The target was an anti-sigma factor antagonist from Spirochaetota, possibly a single domain of it: MDIIEAIDRFFKNNSTMRVVALEDARGLVLALAGSLDLECSAALQNLLLWIIEQQNGKLRLIVDLKQVNYISSTGVGALTIALTTAIKRDKRFLLRNLQPKVRAVFQLLGLMNFFEEAGLND

The starting binder was a 120-residue nanobody: QVQLQESGGGLVQAGGSLRLSCAASGSYRFINDVGWYRQAPGKQRELVAHSDSDGNTDYADSVKGRFTISRDNAKNTVYLQMNSLKPEDTAVYYCNAEYRKNPRIAVQYWGQGTQVTVSS

In silico complex, binder last:
Amino acid sequence: MDIIEAIDRFFKNNSTMRVVALEDARGLVLALAGSLDLECSAALQNLLLWIIEQQNGKLRLIVDLKQVNYISSTGVGALTIALTTAIKRDKRFLLRNLQPKVRAVFQLLGLMNFFEEAGLND
Amino acid sequence: QVQLQESGGGLVQAGGSLRLSCAASGSYRFINDVGWYRQAPGKQRELVAHSDSDGNTDYADSVKGRFTISRDNAKNTVYLQMNSLKPEDTAVYYCNAEYRKNPRIAVQYWGQGTQVTVSS
């Protein structure tokens, strides 16, 4: 199962989230657009865990939230579970481009400092 | 998995020509839109040439009439013919391919780039 088949499988019942995978030699970026509500968060969690469990060696995963305008506490939870799983697998997991309202949810939950944010060289 | 490999870059005199190639390995279904981008030192990466799945092409104004994008579907290869090269064309050139499954889901692949240097 490749990345586009995996996205399609996990998001097939979640018609509002757009997902673009960007793949190069450094690893994978998932650019998300829409709202990380309850249903999209479950689908995202499943996709991220599937990516992290792949043995084939990209060590860096970025979730780009530039076009994510809303995140539920369940959405932050999904990202947190992905982070802890990535740490267990010795893989880097980073966030990028958090909008101010989305960042505020992470800060309110006391979880913002747990995440690494991607820089220009990531 | 689609992997992209650029070739054909190098050093050339102003007024000269180069032909860049981008070979794609993997499933052909993953190369719907293809393009060439370039990045000069201190500048943002910019679109140079694009070809959609129907064969429509588009070019940056700075290269129109001098550069031509083409593809050989039998070889899964995209080319950029660069004529009348100027020092301002000096950059790292990147190949890009996109497969869009539907309006919500796509994958983009990027090559590692090939250096083009145009001397005066």

The site combined a target helix bearing I4, E5, I7 and D8 with a strand running from R18 to D24. With each chain numbered sequentially, binder residues 104, 106, 108 and 110, in and just beyond CDR3, paired with that strand through backbone hydrogen bonds. Binder I105 and V107 lay against target I4. All structures and binding effects described here were computed, and none was measured. Each design was built on, and compared with, the best so far, called the incumbent.

The first design carried Y28L/K101R/Q108F. Y28, in CDR1, had no lasting target contact. In CDR3, K101 lay against target I4 and formed a salt bridge with D8, while Q108 covered target V20 and L22. Predicted binding was improved, and this design became the incumbent. L28 remained unengaged, R101 kept the lysine's contacts, and F108 retained V20 and the strand pairing but lost L22. An aromatic ring may suit the nonpolar V20, although no replacement could be credited alone.

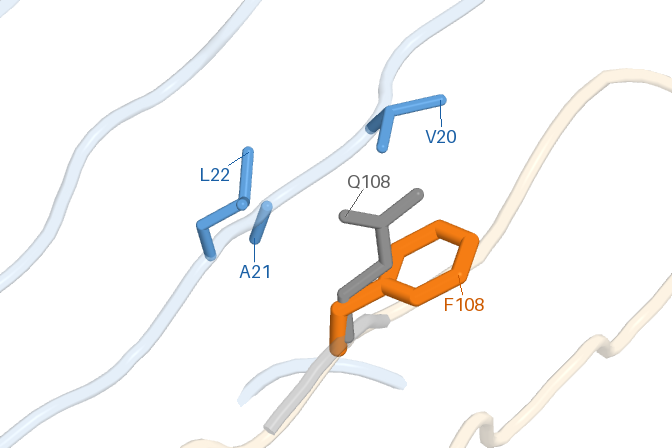
Q108F beside target V20, A21 and L22, with the old side chain gray, the new one orange and target residues blue. Here and below, any dashes link polar atoms that lie close in one sampled model; the description keeps to bonds found in a majority of the models.

Next came Y99R/R100F, at two CDR3 positions that only grazed target I4. The pair scored above the incumbent and was carried forward. R99 settled against I4, while F100 stayed marginal. New hydrogen bonds joined binder Y109 to target D2, and framework Q3 to target D2 and E23. Moving a positive charge to position 99 may have suited this acidic neighborhood.

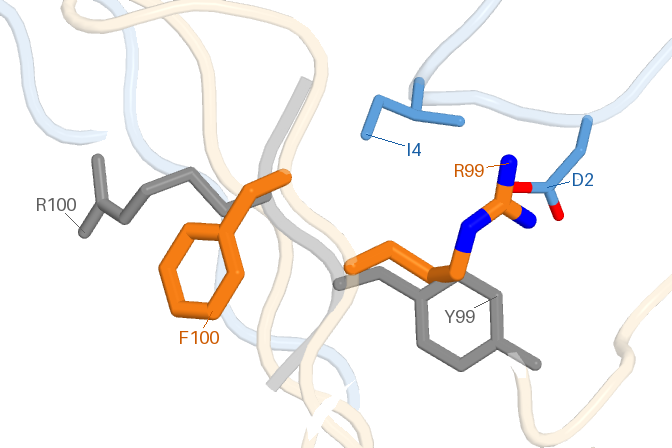
Y99R/R100F with target D2 and I4.

In S27I/A106V, the original CDR1 serine brushed target D2, and the alanine paired with target V19 and A21 through its backbone. The design was expected to reduce affinity. V106 preserved the pairing without adding packing, I27 had no stable contact, and binder Q3 lost both hydrogen bonds. The larger nonpolar groups apparently offered little in return.

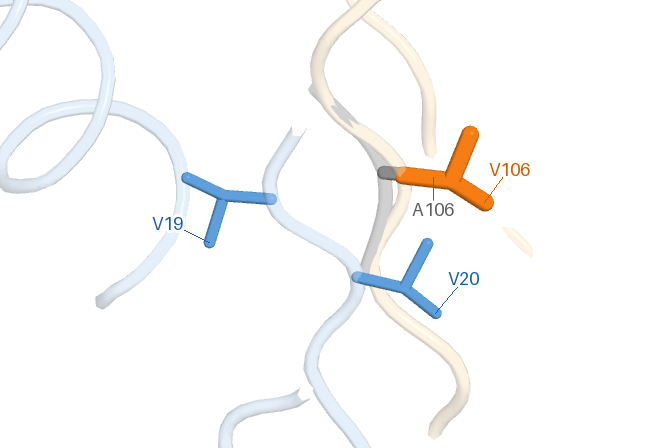
A106V with target V19 and V20.

R101N/I105R/A106V changed the arginine bridging to target D8, the isoleucine resting on target I7 and D8, and the strand-paired alanine. It scored far below the incumbent. N101 kept only a hydrogen bond to D8, while R105 formed a salt bridge there and reached target F11. V106 stayed paired. Losing I4 packing at position 101 and placing a charge beside nonpolar I7 may have outweighed the gains.

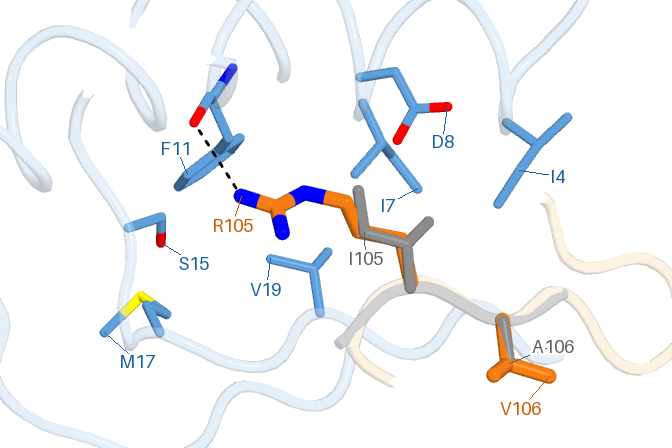
I105R/A106V with target residues including I7, D8, F11 and V19.

The single replacement N102T altered a CDR3 residue in slight contact with target D8. Predicted binding was greatly reduced. T102 made no persistent contact, the binder shifted on the target, and its framework residues V2 and Q3 lost their hold. Asparagine may have supported a loop shape that the branched threonine could not.

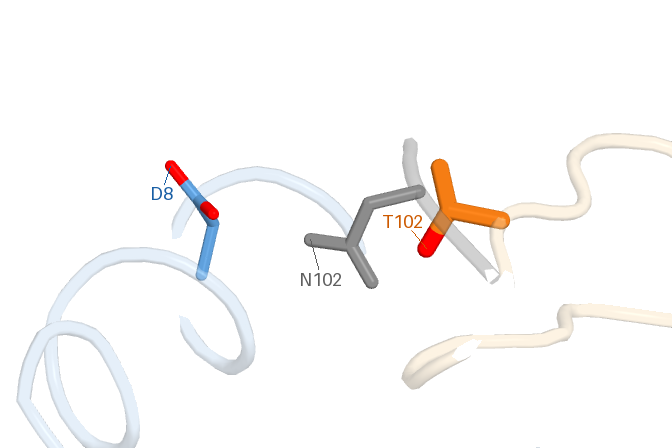
N102T with target D8.

F100L/Y109E replaced a phenylalanine at the edge of target I4 and a tyrosine that hydrogen-bonded to target D2 and lay against E23. A large reduction in affinity was expected, and no reliable binding arrangement emerged. Glutamate between two acidic target residues would plausibly be repelled, though L100 may also have contributed.

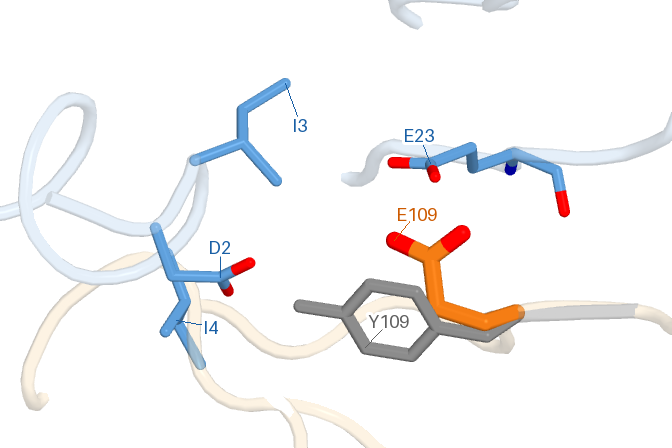
Y109E laid onto the earlier design's pose, with target D2, I3, I4 and E23.

A106M/F108G/Y109W changed two strand-paired residues, of which F108 also covered target V20, along with the tyrosine bonded to target D2. This design scored far below the incumbent. The backbone pairing survived and M106 reached V20, but G108 had no side chain to pack, and W109 kept E23 while losing the D2 bond. Backbone pairing alone seemed insufficient, and glycine may have loosened the strand.

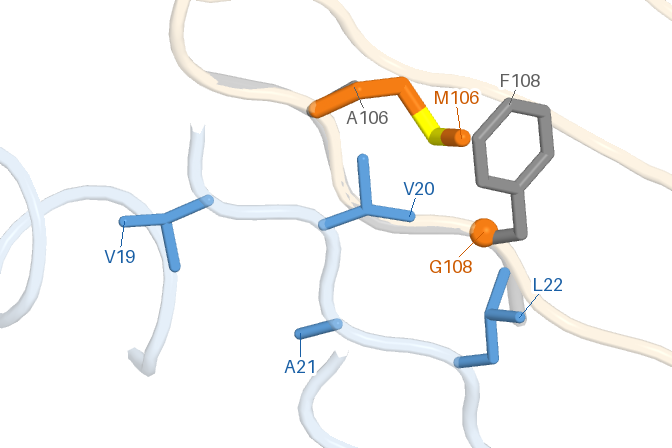
A106M/F108G with target V19, V20, A21 and L22.

P103E replaced a CDR3 proline that just reached target R18. It was expected to enhance affinity and became the incumbent. E103 itself had no consistent target contact, so a salt bridge to R18 was not the explanation. Instead, binder R99 gained a salt bridge to target E5, N102 a hydrogen bond to target D8, and R104 one to the backbone of target N14. Removing proline's constraint may have let the loop settle more favorably.

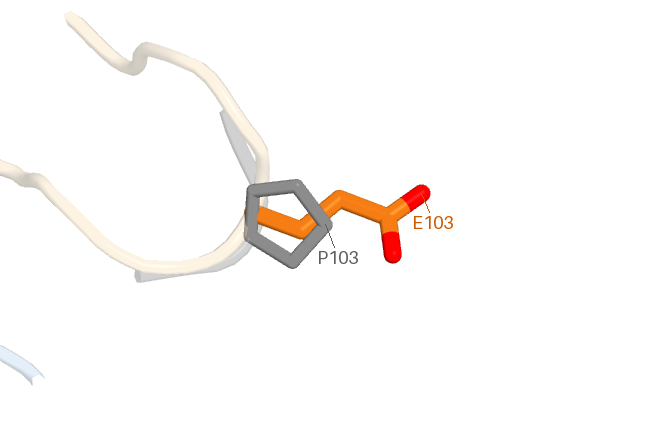
P103E, with no target residue close enough to be drawn.

F100R/F108Q restored two starting residues, replacing one phenylalanine that skimmed target I4 and another that covered target V20. Predicted binding was reduced. R100 remained peripheral and Q108 regained target L22, but binder V2 lost its packing and Q3 its bond to target D2. At least one phenylalanine therefore appeared useful, though the contacts did not reveal which.

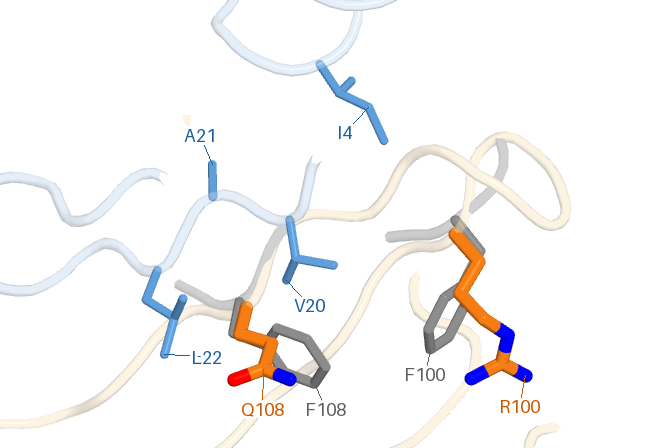
F100R/F108Q with target I4, V20, A21 and L22.

R99Y/R104H/A106P altered the salt bridge to target E5 and two strand-paired residues. Of these, R104 also lay along target S15 and R18 and bonded to the backbone of N14 and M17. The design scored far below the incumbent and could not be placed with confidence. Proline lacks the amide hydrogen used in strand pairing, and neither aromatic residue has arginine's reach and dependable charge, so several causes were plausible.

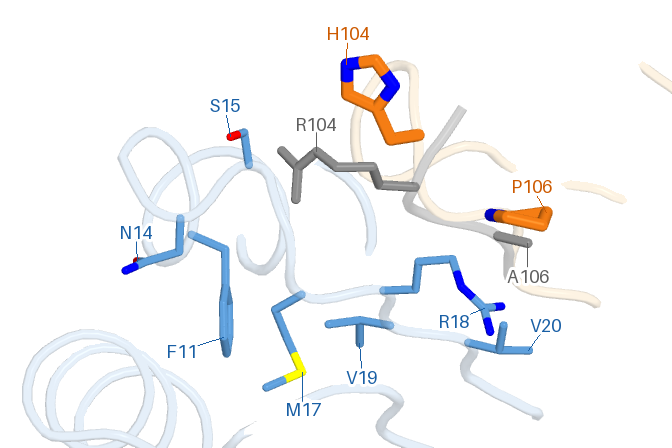
R104H/A106P laid onto the earlier design's pose, with target residues including N14, M17, R18 and V19.

R101P/R104P replaced the arginine that now bridged to both target E5 and D8, and the one spanning the target loop around N14. Affinity was expected to fall sharply, and the model yielded no trustworthy complex. Two prolines would remove both charged side chains and probably distort CDR3.

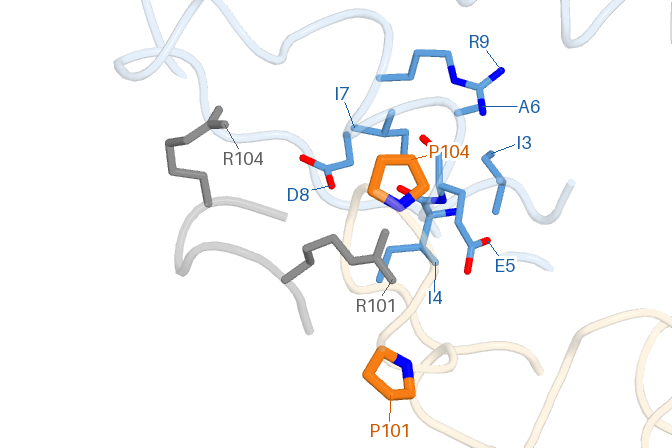
R101P/R104P laid onto the earlier design's pose, with target residues including I4, E5 and D8.

R104D/A106M/F108V changed three residues paired along target V19 to E23, including both that packed against V20. Predicted binding was greatly reduced, with no dependable placement of the binder. Aspartate is short and cannot donate arginine's hydrogen bonds to backbone carbonyls, a likely cost, although the other replacements were not ruled out.

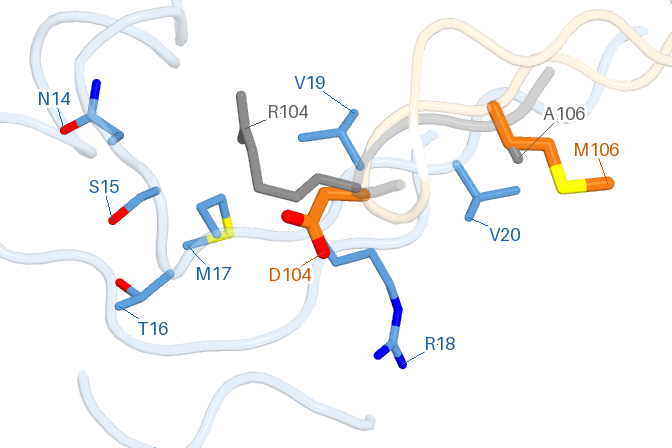
R104D/A106M with target N14 through V20.

In R99M/R101W/Y109K, the two arginines had supplied salt bridges to the target helix, and the tyrosine had contacted target D2 and E23. The result scored far below the incumbent, and its binding geometry was uncertain. Neutral residues at 99 and 101 probably left target E5 and D8 poorly matched, and lysine at 109 did not rescue the design.

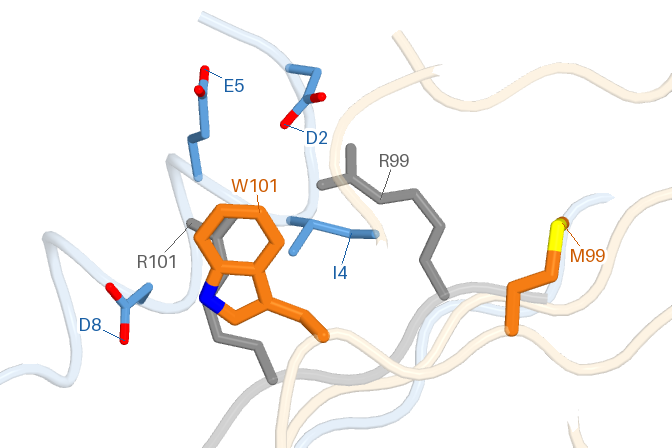
R99M/R101W with target D2, I4, E5 and D8.

S27R/F100R replaced a serine now hydrogen-bonded to the backbone of target D2, and the phenylalanine bordering target I4. It was expected to reduce affinity substantially. R27 found no stable partner, R100 stayed marginal, and binder R99 lost its bridge to target E5. Extra positive charge seemed of little use without a well-placed partner.

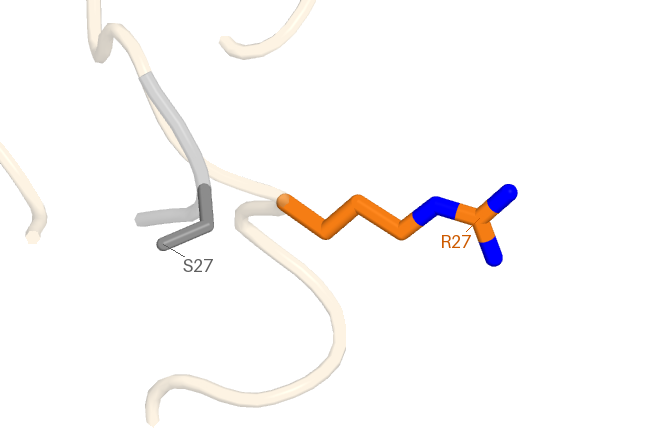
S27R with the old binder laid onto the new pose and no target residue close enough to be drawn.

Y109S changed only the tyrosine that lay against target D2 and E23 and hydrogen-bonded to D2. Predicted binding was reduced. S109 bonded to E23 but lost D2 and the ring's packing. Tyrosine probably served better because it combined a broad surface with a far-reaching hydroxyl.

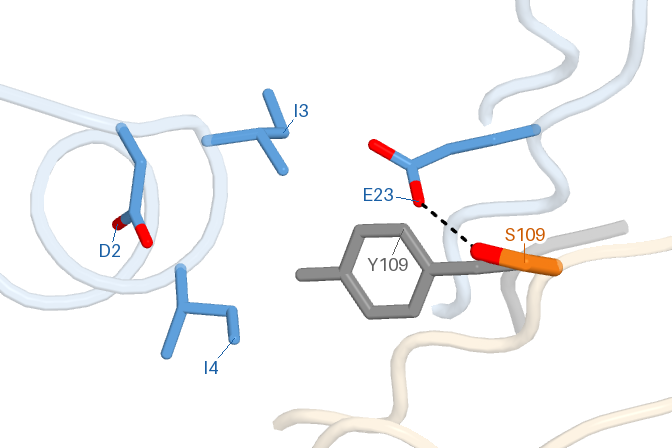
Y109S with target D2, I3, I4 and E23.

R99Q/N102S altered the salt bridge to target E5 and the hydrogen bond to target D8. The design scored far below the incumbent. Q99 kept its I4 packing but no salt bridge, and S102 had no sustained contact. Binder R29 took up E5, apparently without making good these losses.

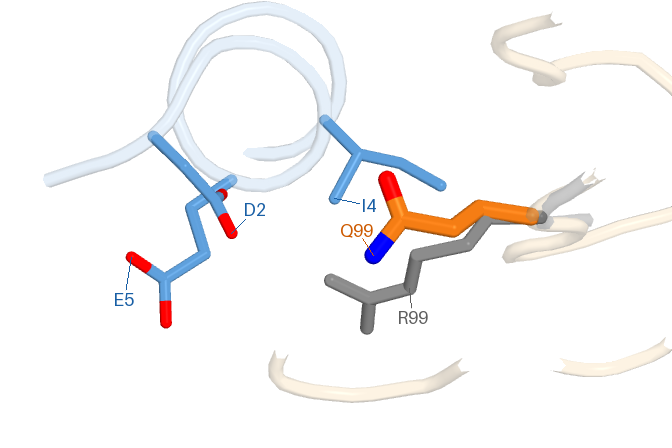
R99Q with target D2, I4 and E5.

The best design overall was thus the one produced by P103E. It carried Y28L/Y99R/R100F/K101R/P103E/Q108F, scored far above the start and had a confidently predicted interface.

Its sequence was: QVQLQESGGGLVQAGGSLRLSCAASGSLRFINDVGWYRQAPGKQRELVAHSDSDGNTDYADSVKGRFTISRDNAKNTVYLQMNSLKPEDTAVYYCNAERFRNERIAVFYWGQGTQVTVSS

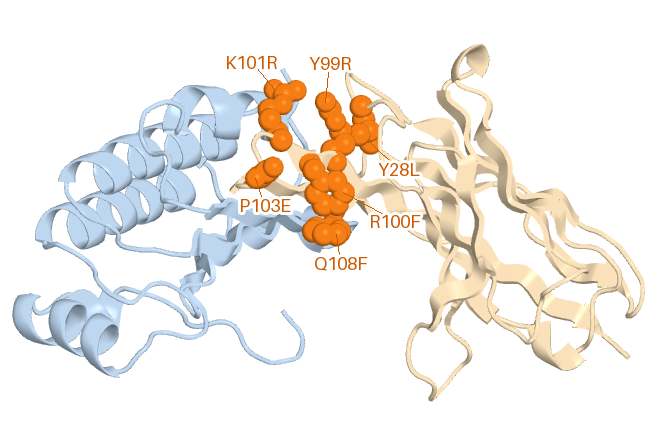
The whole final complex, with the target pale blue, the binder pale orange and side chains that differ from the start as orange spheres.

The predictions favored a binder that paired with the target strand through positions 104, 106, 108 and 110 while matching the neighboring acidic helix. The preferred design had arginines at 99 and 101 for target E5 and D8, arginine at 104 for the target loop backbone, and small A106 beside F108 over target V20. Nonpolar I105 and V107 covered target I4, though V107 was never varied. Binder S27, V2 and Q3 added contacts at the rim.

Single replacements gave the clearest evidence, favoring asparagine over threonine at 102, glutamate over proline at 103, and tyrosine over serine at 109. Combined replacements argued more tentatively against proline or glycine in the paired segment, larger residues at 27 or 106, acidic residues at 104 or 109, and removal of the arginines facing the target.